User: A tyrosine at the end of a helix, flanked by another tyrosine and a glutamate, marks this site on the probable GTP-binding protein EngB from Streptococcus thermophilus.

Target: MTEEQVLNTHNAEILLSAANKSHYPQDDLPEVALAGRSNVGKSSFINTLLGRKNLARTSGKPGKTQLLNFYNIDDKLRFVDVPGYGYARVSKKERAKWGKMIEEYLVTRDNLRVVVSLVDLRHEPTQDDIQMYEFLKYYEIPVIVVATKADKIPRGKWNKHESIIKKKLNFDKNDHFIVFSSVTRDGYDEAWDTILAEL

Starting nanobody: QVQLQESGGGLVQAGGSLRLSCAASGRTASYYDRAWFRQTPGKEREFVAAITGIRGRTLYADSVKGRLTISRGNAKNTVSLQMNVLKPDDTAVYYCAAYWFTLFGDGEYWGQGTQVTVSS

Folding the sequences together gives this model.
Amino acid sequence: MTEEQVLNTHNAEILLSAANKSHYPQDDLPEVALAGRSNVGKSSFINTLLGRKNLARTSGKPGKTQLLNFYNIDDKLRFVDVPGYGYARVSKKERAKWGKMIEEYLVTRDNLRVVVSLVDLRHEPTQDDIQMYEFLKYYEIPVIVVATKADKIPRGKWNKHESIIKKKLNFDKNDHFIVFSSVTRDGYDEAWDTILAEL
Amino acid sequence: QVQLQESGGGLVQAGGSLRLSCAASGRTASYYDRAWFRQTPGKEREFVAAITGIRGRTLYADSVKGRLTISRGNAKNTVSLQMNVLKPDDTAVYYCAAYWFTLFGDGEYWGQGTQVTVSS
Repeated sequence: MTEEQVLNTHNAEILLSAANKSHYPQDDLPEVALAGRSNVGKSSFINTLLGRKNLARTSGKPGKTQLLNFYNIDDKLRFVDVPGYGYARVSKKERAKWGKMIEEYLVTRDNLRVVVSLVDLRHEPTQDDIQMYEFLKYYEIPVIVVATKADKIPRGKWNKHESIIKKKLNFDKNDHFIVFSSVTRDGYDEAWDTILAEL
Repeated sequence: QVQLQESGGGLVQAGGSLRLSCAASGRTASYYDRAWFRQTPGKEREFVAAITGIRGRTLYADSVKGRLTISRGNAKNTVSLQMNVLKPDDTAVYYCAAYWFTLFGDGEYWGQGTQVTVSS
């Protein structure tokens, strides 16, 4: 037995895209969902963790239907890329459909083990970030908060920015908070260790 | 958005039973929390019972424990309140409520109410 039962993260590929539960994979593999505002660096986070350049792509065309994207990782777990929230330019009807799709997955999916909720270390959490965190807490869904773009903040100020974010979120001390940069790979090992512990 | 419709109210003698039902229509989800409240004239609405959407956990006001039972029905998005051993003090308008918590906000919906009258 190896000392480590480590995922082969190089063995990662897109599996499917889903708009509702009838599309979800029908097995027992554990799932990690990744959520955040558009442009928070979610695609960069996914690609960094998987050692890939362009596996996950930024979705961004206004009015285009957004789907849940399932990535199969070494036949041992999945990442589920949740479409970014906080679009100001989509219709109320489209937001409602989109919200229902995401909420159905998060609340009813038995395979879901943990949500990585991405926020930007440079800024206070937006109301959408707060709503996502409160949604996950309300439904008792395990959450890891990852503050991205740490390379944009001098290291001596990381604790200050983290404290501001935690205060704004009313952060539960029992949850995990990780400072991360896809550029420097700060937080890479911590992110994997924390994710794997929640499976 | 969500519309709630109560039914099953009426007149009953003390010691009797009624079953209230609340159907939801519109943009609904099975995981919304549902509740019953009641109100007598000149008083504020008082909590009666609730059932959570995900885990089906129930909560009751002390005044109704052991006599009233909240449950989810077989019909889509229906919640029931089985009312046993009714007392004149149970006379009120009964309202059902749904509490939604979504990625875009939270709030509540209320039905129009159904009258329950318990004669002595």

How do they meet?

Reply: All structures and binding outcomes here are computed, with no experiment behind them. Numbering is sequential along each chain, not by antibody convention. The binder's CDR3, from Phe101 to Phe104, lies across helices bearing the target's Glu103, Phe135, Tyr138 and Tyr139. Its CDR1 Asp33 hydrogen-bonds to Tyr138, and its CDR2 Arg55 forms a salt bridge with the target's Glu140.

User: Does the binder's Tyr99Gly/Phe101Leu leave affinity intact?

Reply: No, predicted affinity drops. Binder Tyr99 has no steady contact, but Phe101 lies against the target's Glu134, Phe135, Tyr138 and Tyr139. With both rings gone, the model cannot place the candidate reliably.

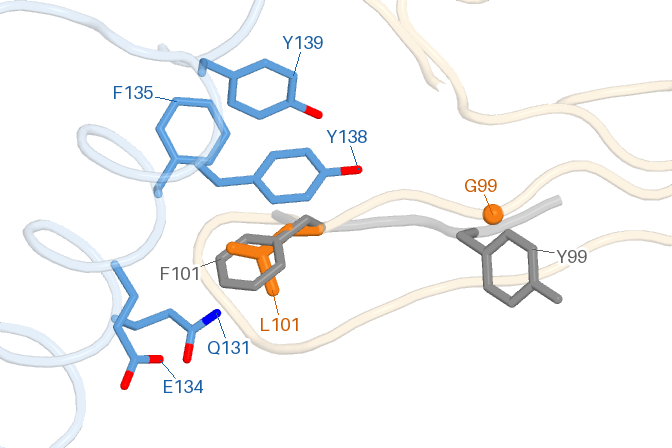
Tyr99Gly/Phe101Leu near Phe135, Tyr138 and Tyr139, with old side chains gray, new ones orange and target residues blue. Only one of the repeated predictions is pictured each time, with dashes for its possible hydrogen bonds; the discussion ignores those that don't recur across predictions.

User: Is Ile54Val/Phe101Leu a better binder than the parent sequence?

Reply: No, they are predicted to be on par, so the parent stays. Val54 loses the target's Val107, while Leu101 keeps Tyr138 and the backbone hydrogen bond to Tyr139. That tolerance casts suspicion on the earlier Tyr99Gly.

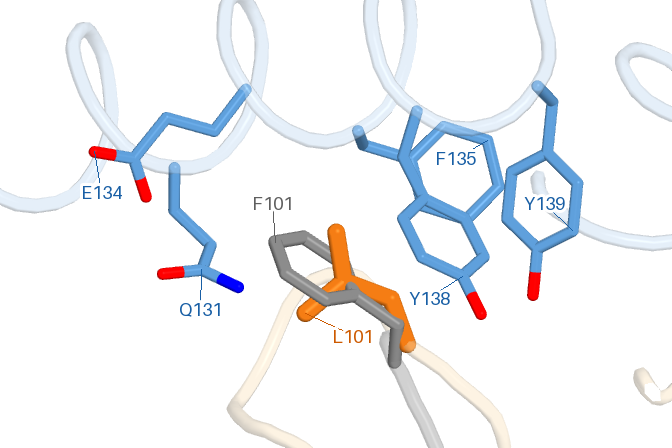
Phe101Leu beside the target's Phe135, Tyr138 and Tyr139.

User: Does Gly53Phe/Ile54Val/Trp100Arg reduce affinity?

Reply: No, predicted affinity increases, making this the parent sequence. Two previously idle positions engage: Phe53 covers the target's hydrophobic Val107 and Tyr139, and Arg100 pairs with its Glu103. Val54 trades Val107 for Glu140. Both the ring and the charge plausibly help.

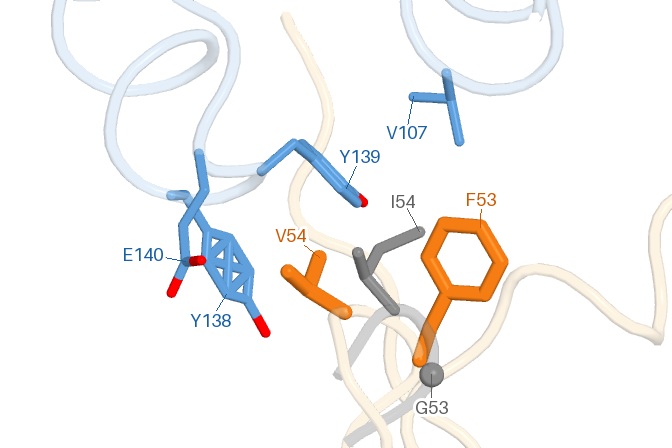
Gly53Phe/Ile54Val near the target's Val107, Tyr139 and Glu140, with the old binder laid onto the new pose.

User: Does affinity survive Phe53Ile/Arg57His/Arg100Val?

Reply: No, it falls in the prediction. Ile53 misses the patch the ring covers, and the salt bridges from Arg57 and Arg100 to the target's Glu140 and Glu103 disappear. Shorter, largely neutral side chains apparently serve those glutamates poorly.

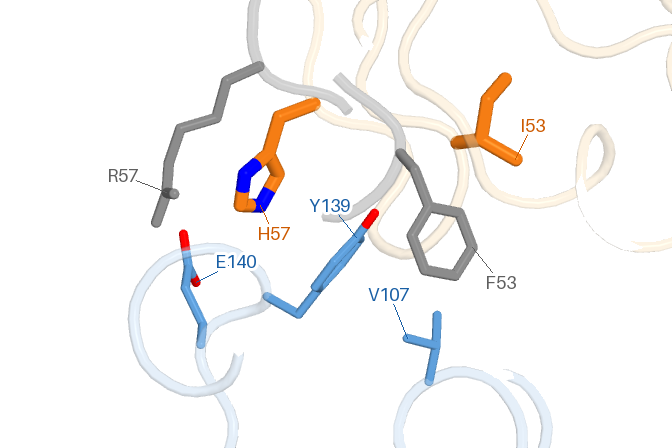
Phe53Ile/Arg57His near the target's Val107, Tyr139 and Glu140.

User: Does Phe53Tyr/Arg55Leu/Tyr99Trp bind better than the parent?

Reply: No, it is predicted to be far poorer, with no dependable placement. Leucine cannot replace Arg55's salt bridge to the target's Glu140, and the larger rings may crowd its Val107 and Tyr138, though the causes are inseparable.

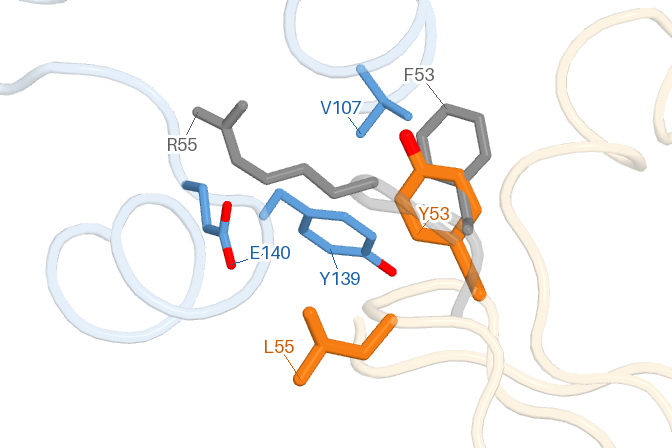
Phe53Tyr/Arg55Leu near the target's Val107, Tyr139 and Glu140.

User: Does Asp33Glu/Phe101Asn/Thr102Asp weaken binding?

Reply: Yes, modelled affinity decreases sharply, and the docking becomes uncertain. Asn101 offers a polar group to the target's aromatic patch, Asp102 brings negative charge near its Glu103, and the longer Glu33 may disturb the hydrogen bond to Tyr138.

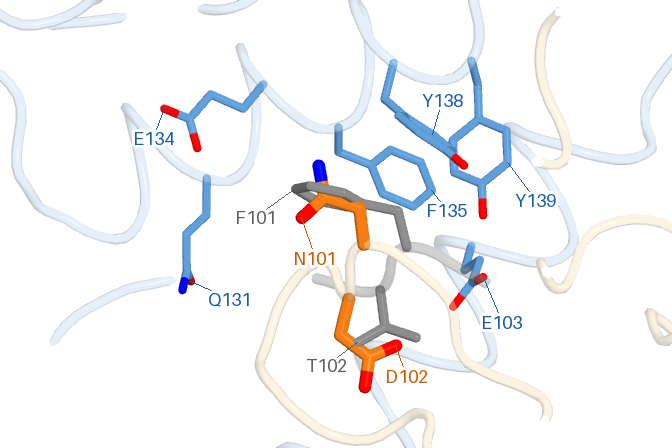
Phe101Asn/Thr102Asp near the target's Glu103, Phe135 and Tyr138.

User: Does Ala29Ile/Arg34Val preserve affinity?

Reply: Predicted affinity actually increases, and both replacements carry forward. Neither CDR1 position touches the target steadily, before or after. Binder Phe104 gains the target's Trp98, while Arg27 approaches its like-charged Lys100. The effect is presumably indirect.

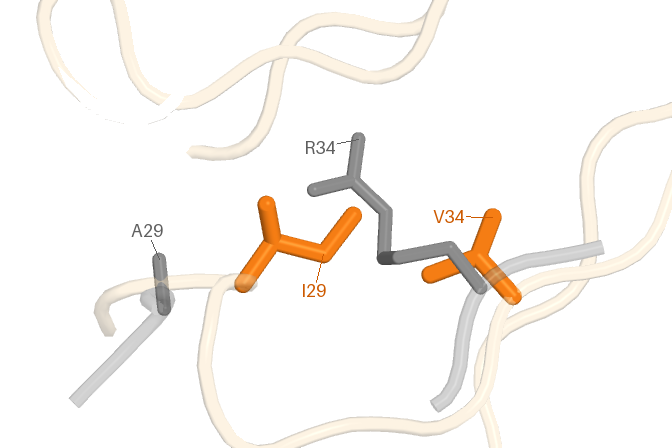
Ala29Ile/Arg34Val, with no target residue close enough to draw.

User: Is Tyr31Arg/Phe101Gly/Phe104Leu an improvement on the parent sequence?

Reply: No, it is computed to bind far worse, without a credible arrangement. Lost together are Tyr31's ring against the target's Val107 and Thr108, Phe101's in the aromatic patch, and Phe104's over Arg95, Trp98 and Gly99. Too much nonpolar surface probably goes.

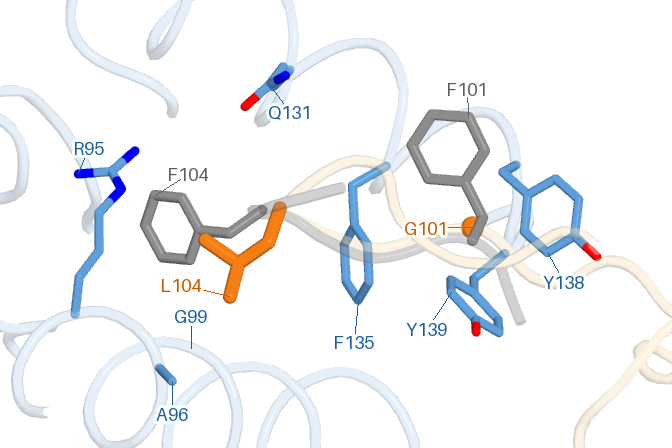
Phe101Gly/Phe104Leu near the target's Arg95, Gly99, Phe135 and Tyr138.

User: Does Tyr99Gly/Phe101Leu reduce affinity in this parent?

Reply: Yes, predicted affinity plunges, and placement is again unreliable. Binder Tyr99 only grazes the target's Tyr138, so its ring may matter more for supporting CDR3, which glycine would loosen.

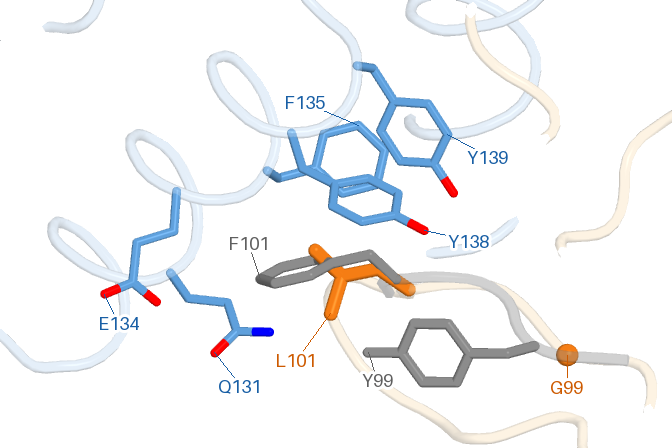
Tyr99Gly/Phe101Leu beside the target's Phe135, Tyr138 and Tyr139.

User: Does affinity hold with Tyr31Phe/Arg55Leu/Tyr99Arg?

Reply: No, the prediction shows a large drop and no settled complex. Phe31 retains a ring for the target's Val107, but Leu55 cannot pair with Glu140, and Arg99 swaps the ring near Tyr138 for a charge. Those two seem likelier causes.

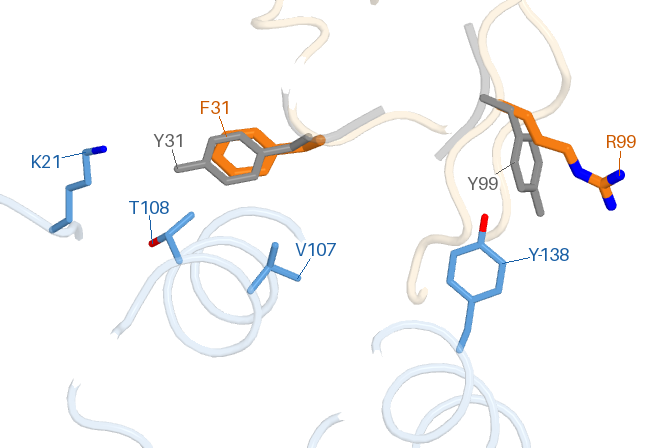
Tyr31Phe/Tyr99Arg near the target's Lys21, Val107, Thr108 and Tyr138.

User: Is Tyr99Trp/Thr102Arg the better binder?

Reply: No, it is predicted to be poorer. Arg102 keeps the backbone hydrogen bond to the target's Gln131 and adds a salt bridge to Glu103, while Trp99 still just brushes Tyr138. These contacts do not explain the decline.

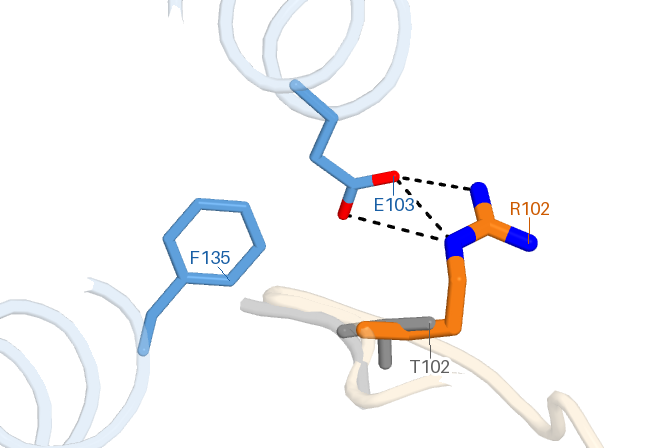
Thr102Arg beside the target's Glu103 and Phe135.

User: Does Phe53Tyr/Arg55Ser/Leu103Trp lower affinity?

Reply: Yes, steeply in the model, which finds no convincing fit. Binder Leu103 nestles among the target's Ile102, Glu103, Met132 and Phe135, where tryptophan may be too bulky. Ser55 also forfeits the salt bridge to Glu140, and Tyr53 adds a hydroxyl at a hydrophobic patch.

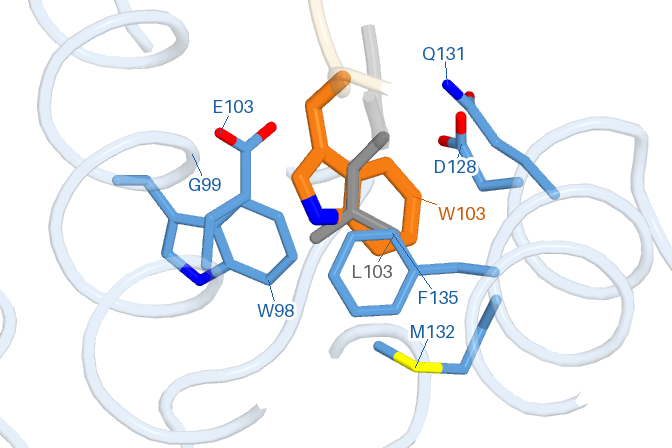
Leu103Trp near the target's Trp98, Glu103, Met132 and Phe135.

User: Does Arg55Lys/Phe101Leu leave affinity intact?

Reply: Yes, predicted affinity is about unchanged, and the parent stays. Lysine preserves the salt bridge to the target's Glu140. Leu101 gives up Gln131 and Phe135 but keeps Glu134, Tyr138 and the backbone bond to Tyr139, which apparently suffices.

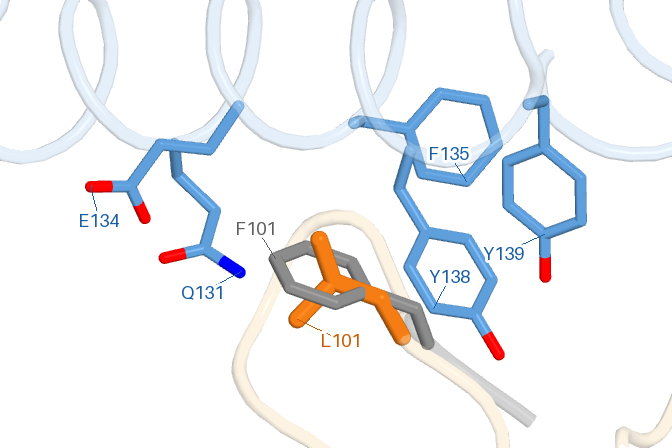
Phe101Leu beside the target's Glu134, Tyr138 and Tyr139.

User: Does Arg55Lys/Tyr99Gly outperform the parent sequence?

Reply: No, it is predicted to be much weaker, with its position unresolved. Since Lys55 can still pair with the target's Glu140, the likely liability is again glycine replacing the ring beside Tyr138.

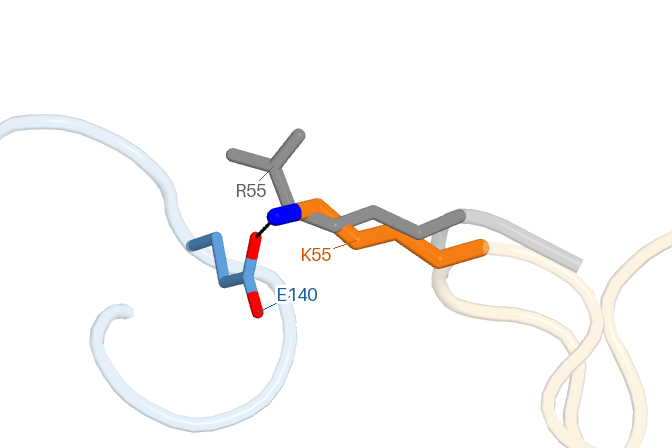
Arg55Lys beside the target's Glu140.

User: Does Phe101Leu/Gly107Glu cost affinity?

Reply: No, computed affinity rises, giving a new parent sequence. Leu101 makes the same reduced contacts, and binder Glu107 makes no steady ones. Binder Gly105 gains a backbone hydrogen bond to the target's Gln131, and Arg27 leaves its Lys100. Since Leu101 looks neutral elsewhere, Glu107 may help by reshaping CDR3.

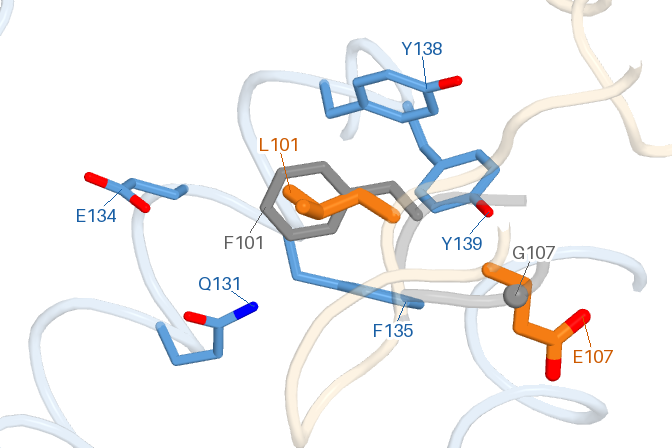
Phe101Leu/Gly107Glu, with the target's Gln131, Glu134 and Tyr138.

User: Is affinity maintained with Leu101Ile/Gly105Ser?

Reply: No, predicted affinity drops heavily. Ile101 loses the target's Glu134 but gains Phe135 and Tyr139, while Ser105 loses the bond to Gln131. Branching near the backbone, or losing glycine's flexibility, may strain the loop.

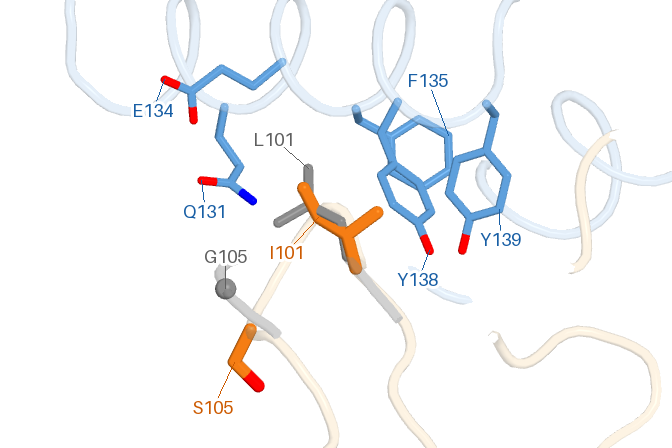
Leu101Ile/Gly105Ser near the target's Gln131, Phe135 and Tyr139.

User: Is Val54Tyr/Tyr99Ile a stronger binder than the parent?

Reply: No, it is modelled as far weaker. Tyr54 adds contact with the target's Tyr138 and a hydrogen bond to Tyr139's backbone, but Ile99 loses Tyr138, and Leu101 loses Glu134 and its own bond to Tyr139. Either replacement could displace CDR3.

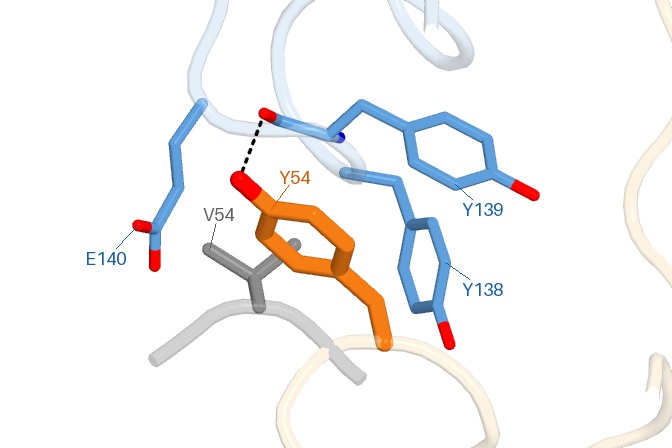
Val54Tyr beside the target's Tyr138, Tyr139 and Glu140.

User: Does Arg55Lys/Asp106Pro/Glu108Leu reduce affinity?

Reply: No, predicted affinity increases, and all three are kept. Lys55 maintains the bridge to the target's Glu140, and binder Leu103 gains Trp98, although the backbone bonds to Gln131 go. Neither CDR3 replacement contacts the target steadily, before or after; stiffening the loop or shedding negative charge near an acidic surface may help.

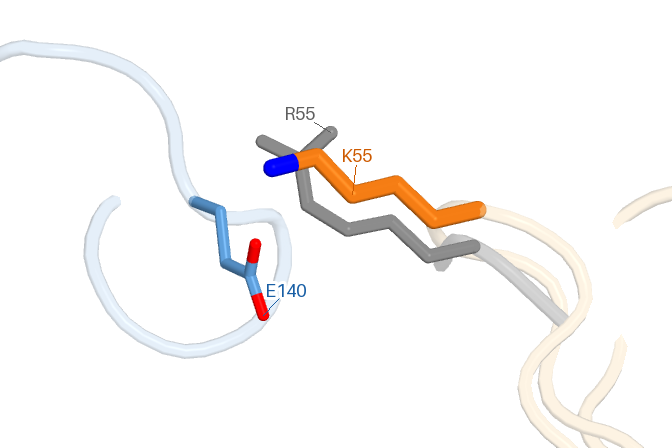
Arg55Lys next to the target's Glu140.

User: Which design is best overall, and what does this target want?

Reply: That last candidate, predicted to bind far better than the start, with a confidently modelled interface: QVQLQESGGGLVQAGGSLRLSCAASGRTISYYDVAWFRQTPGKEREFVAAITFVKGRTLYADSVKGRLTISRGNAKNTVSLQMNVLKPDDTAVYYCAAYRLTLFGPELYWGQGTQVTVSS

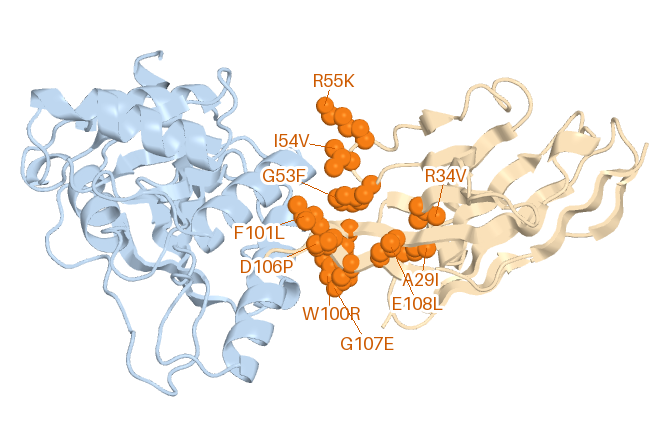
The final complex, target pale blue and binder pale orange, with side chains that differ from the start as orange spheres.

The predictions favor a hydrophobic center with positive charges at its edges. Binder Leu103 fills the hollow by the target's Met132 and Phe135, and Phe104 covers its Trp98 and Gly99. Binder Tyr31 and Phe53 lay rings against the target's Val107, with compact Val54 beside Tyr139. Around the target's Tyr138, the binder does well with Asp33, Tyr99 and leucine or phenylalanine at 101, whose backbone bonds to Tyr139.

The target's Glu140 suits arginine or lysine at binder position 55 plus Arg57, and its Glu103 suits Arg100. Positions without contacts in CDR1 and CDR3 also seem to matter.

Though never tested singly, the changes to avoid are replacing binder Tyr99, neutralizing those positive charges, putting glycine, asparagine or isoleucine at 101, and adding bulk at 54 or 103.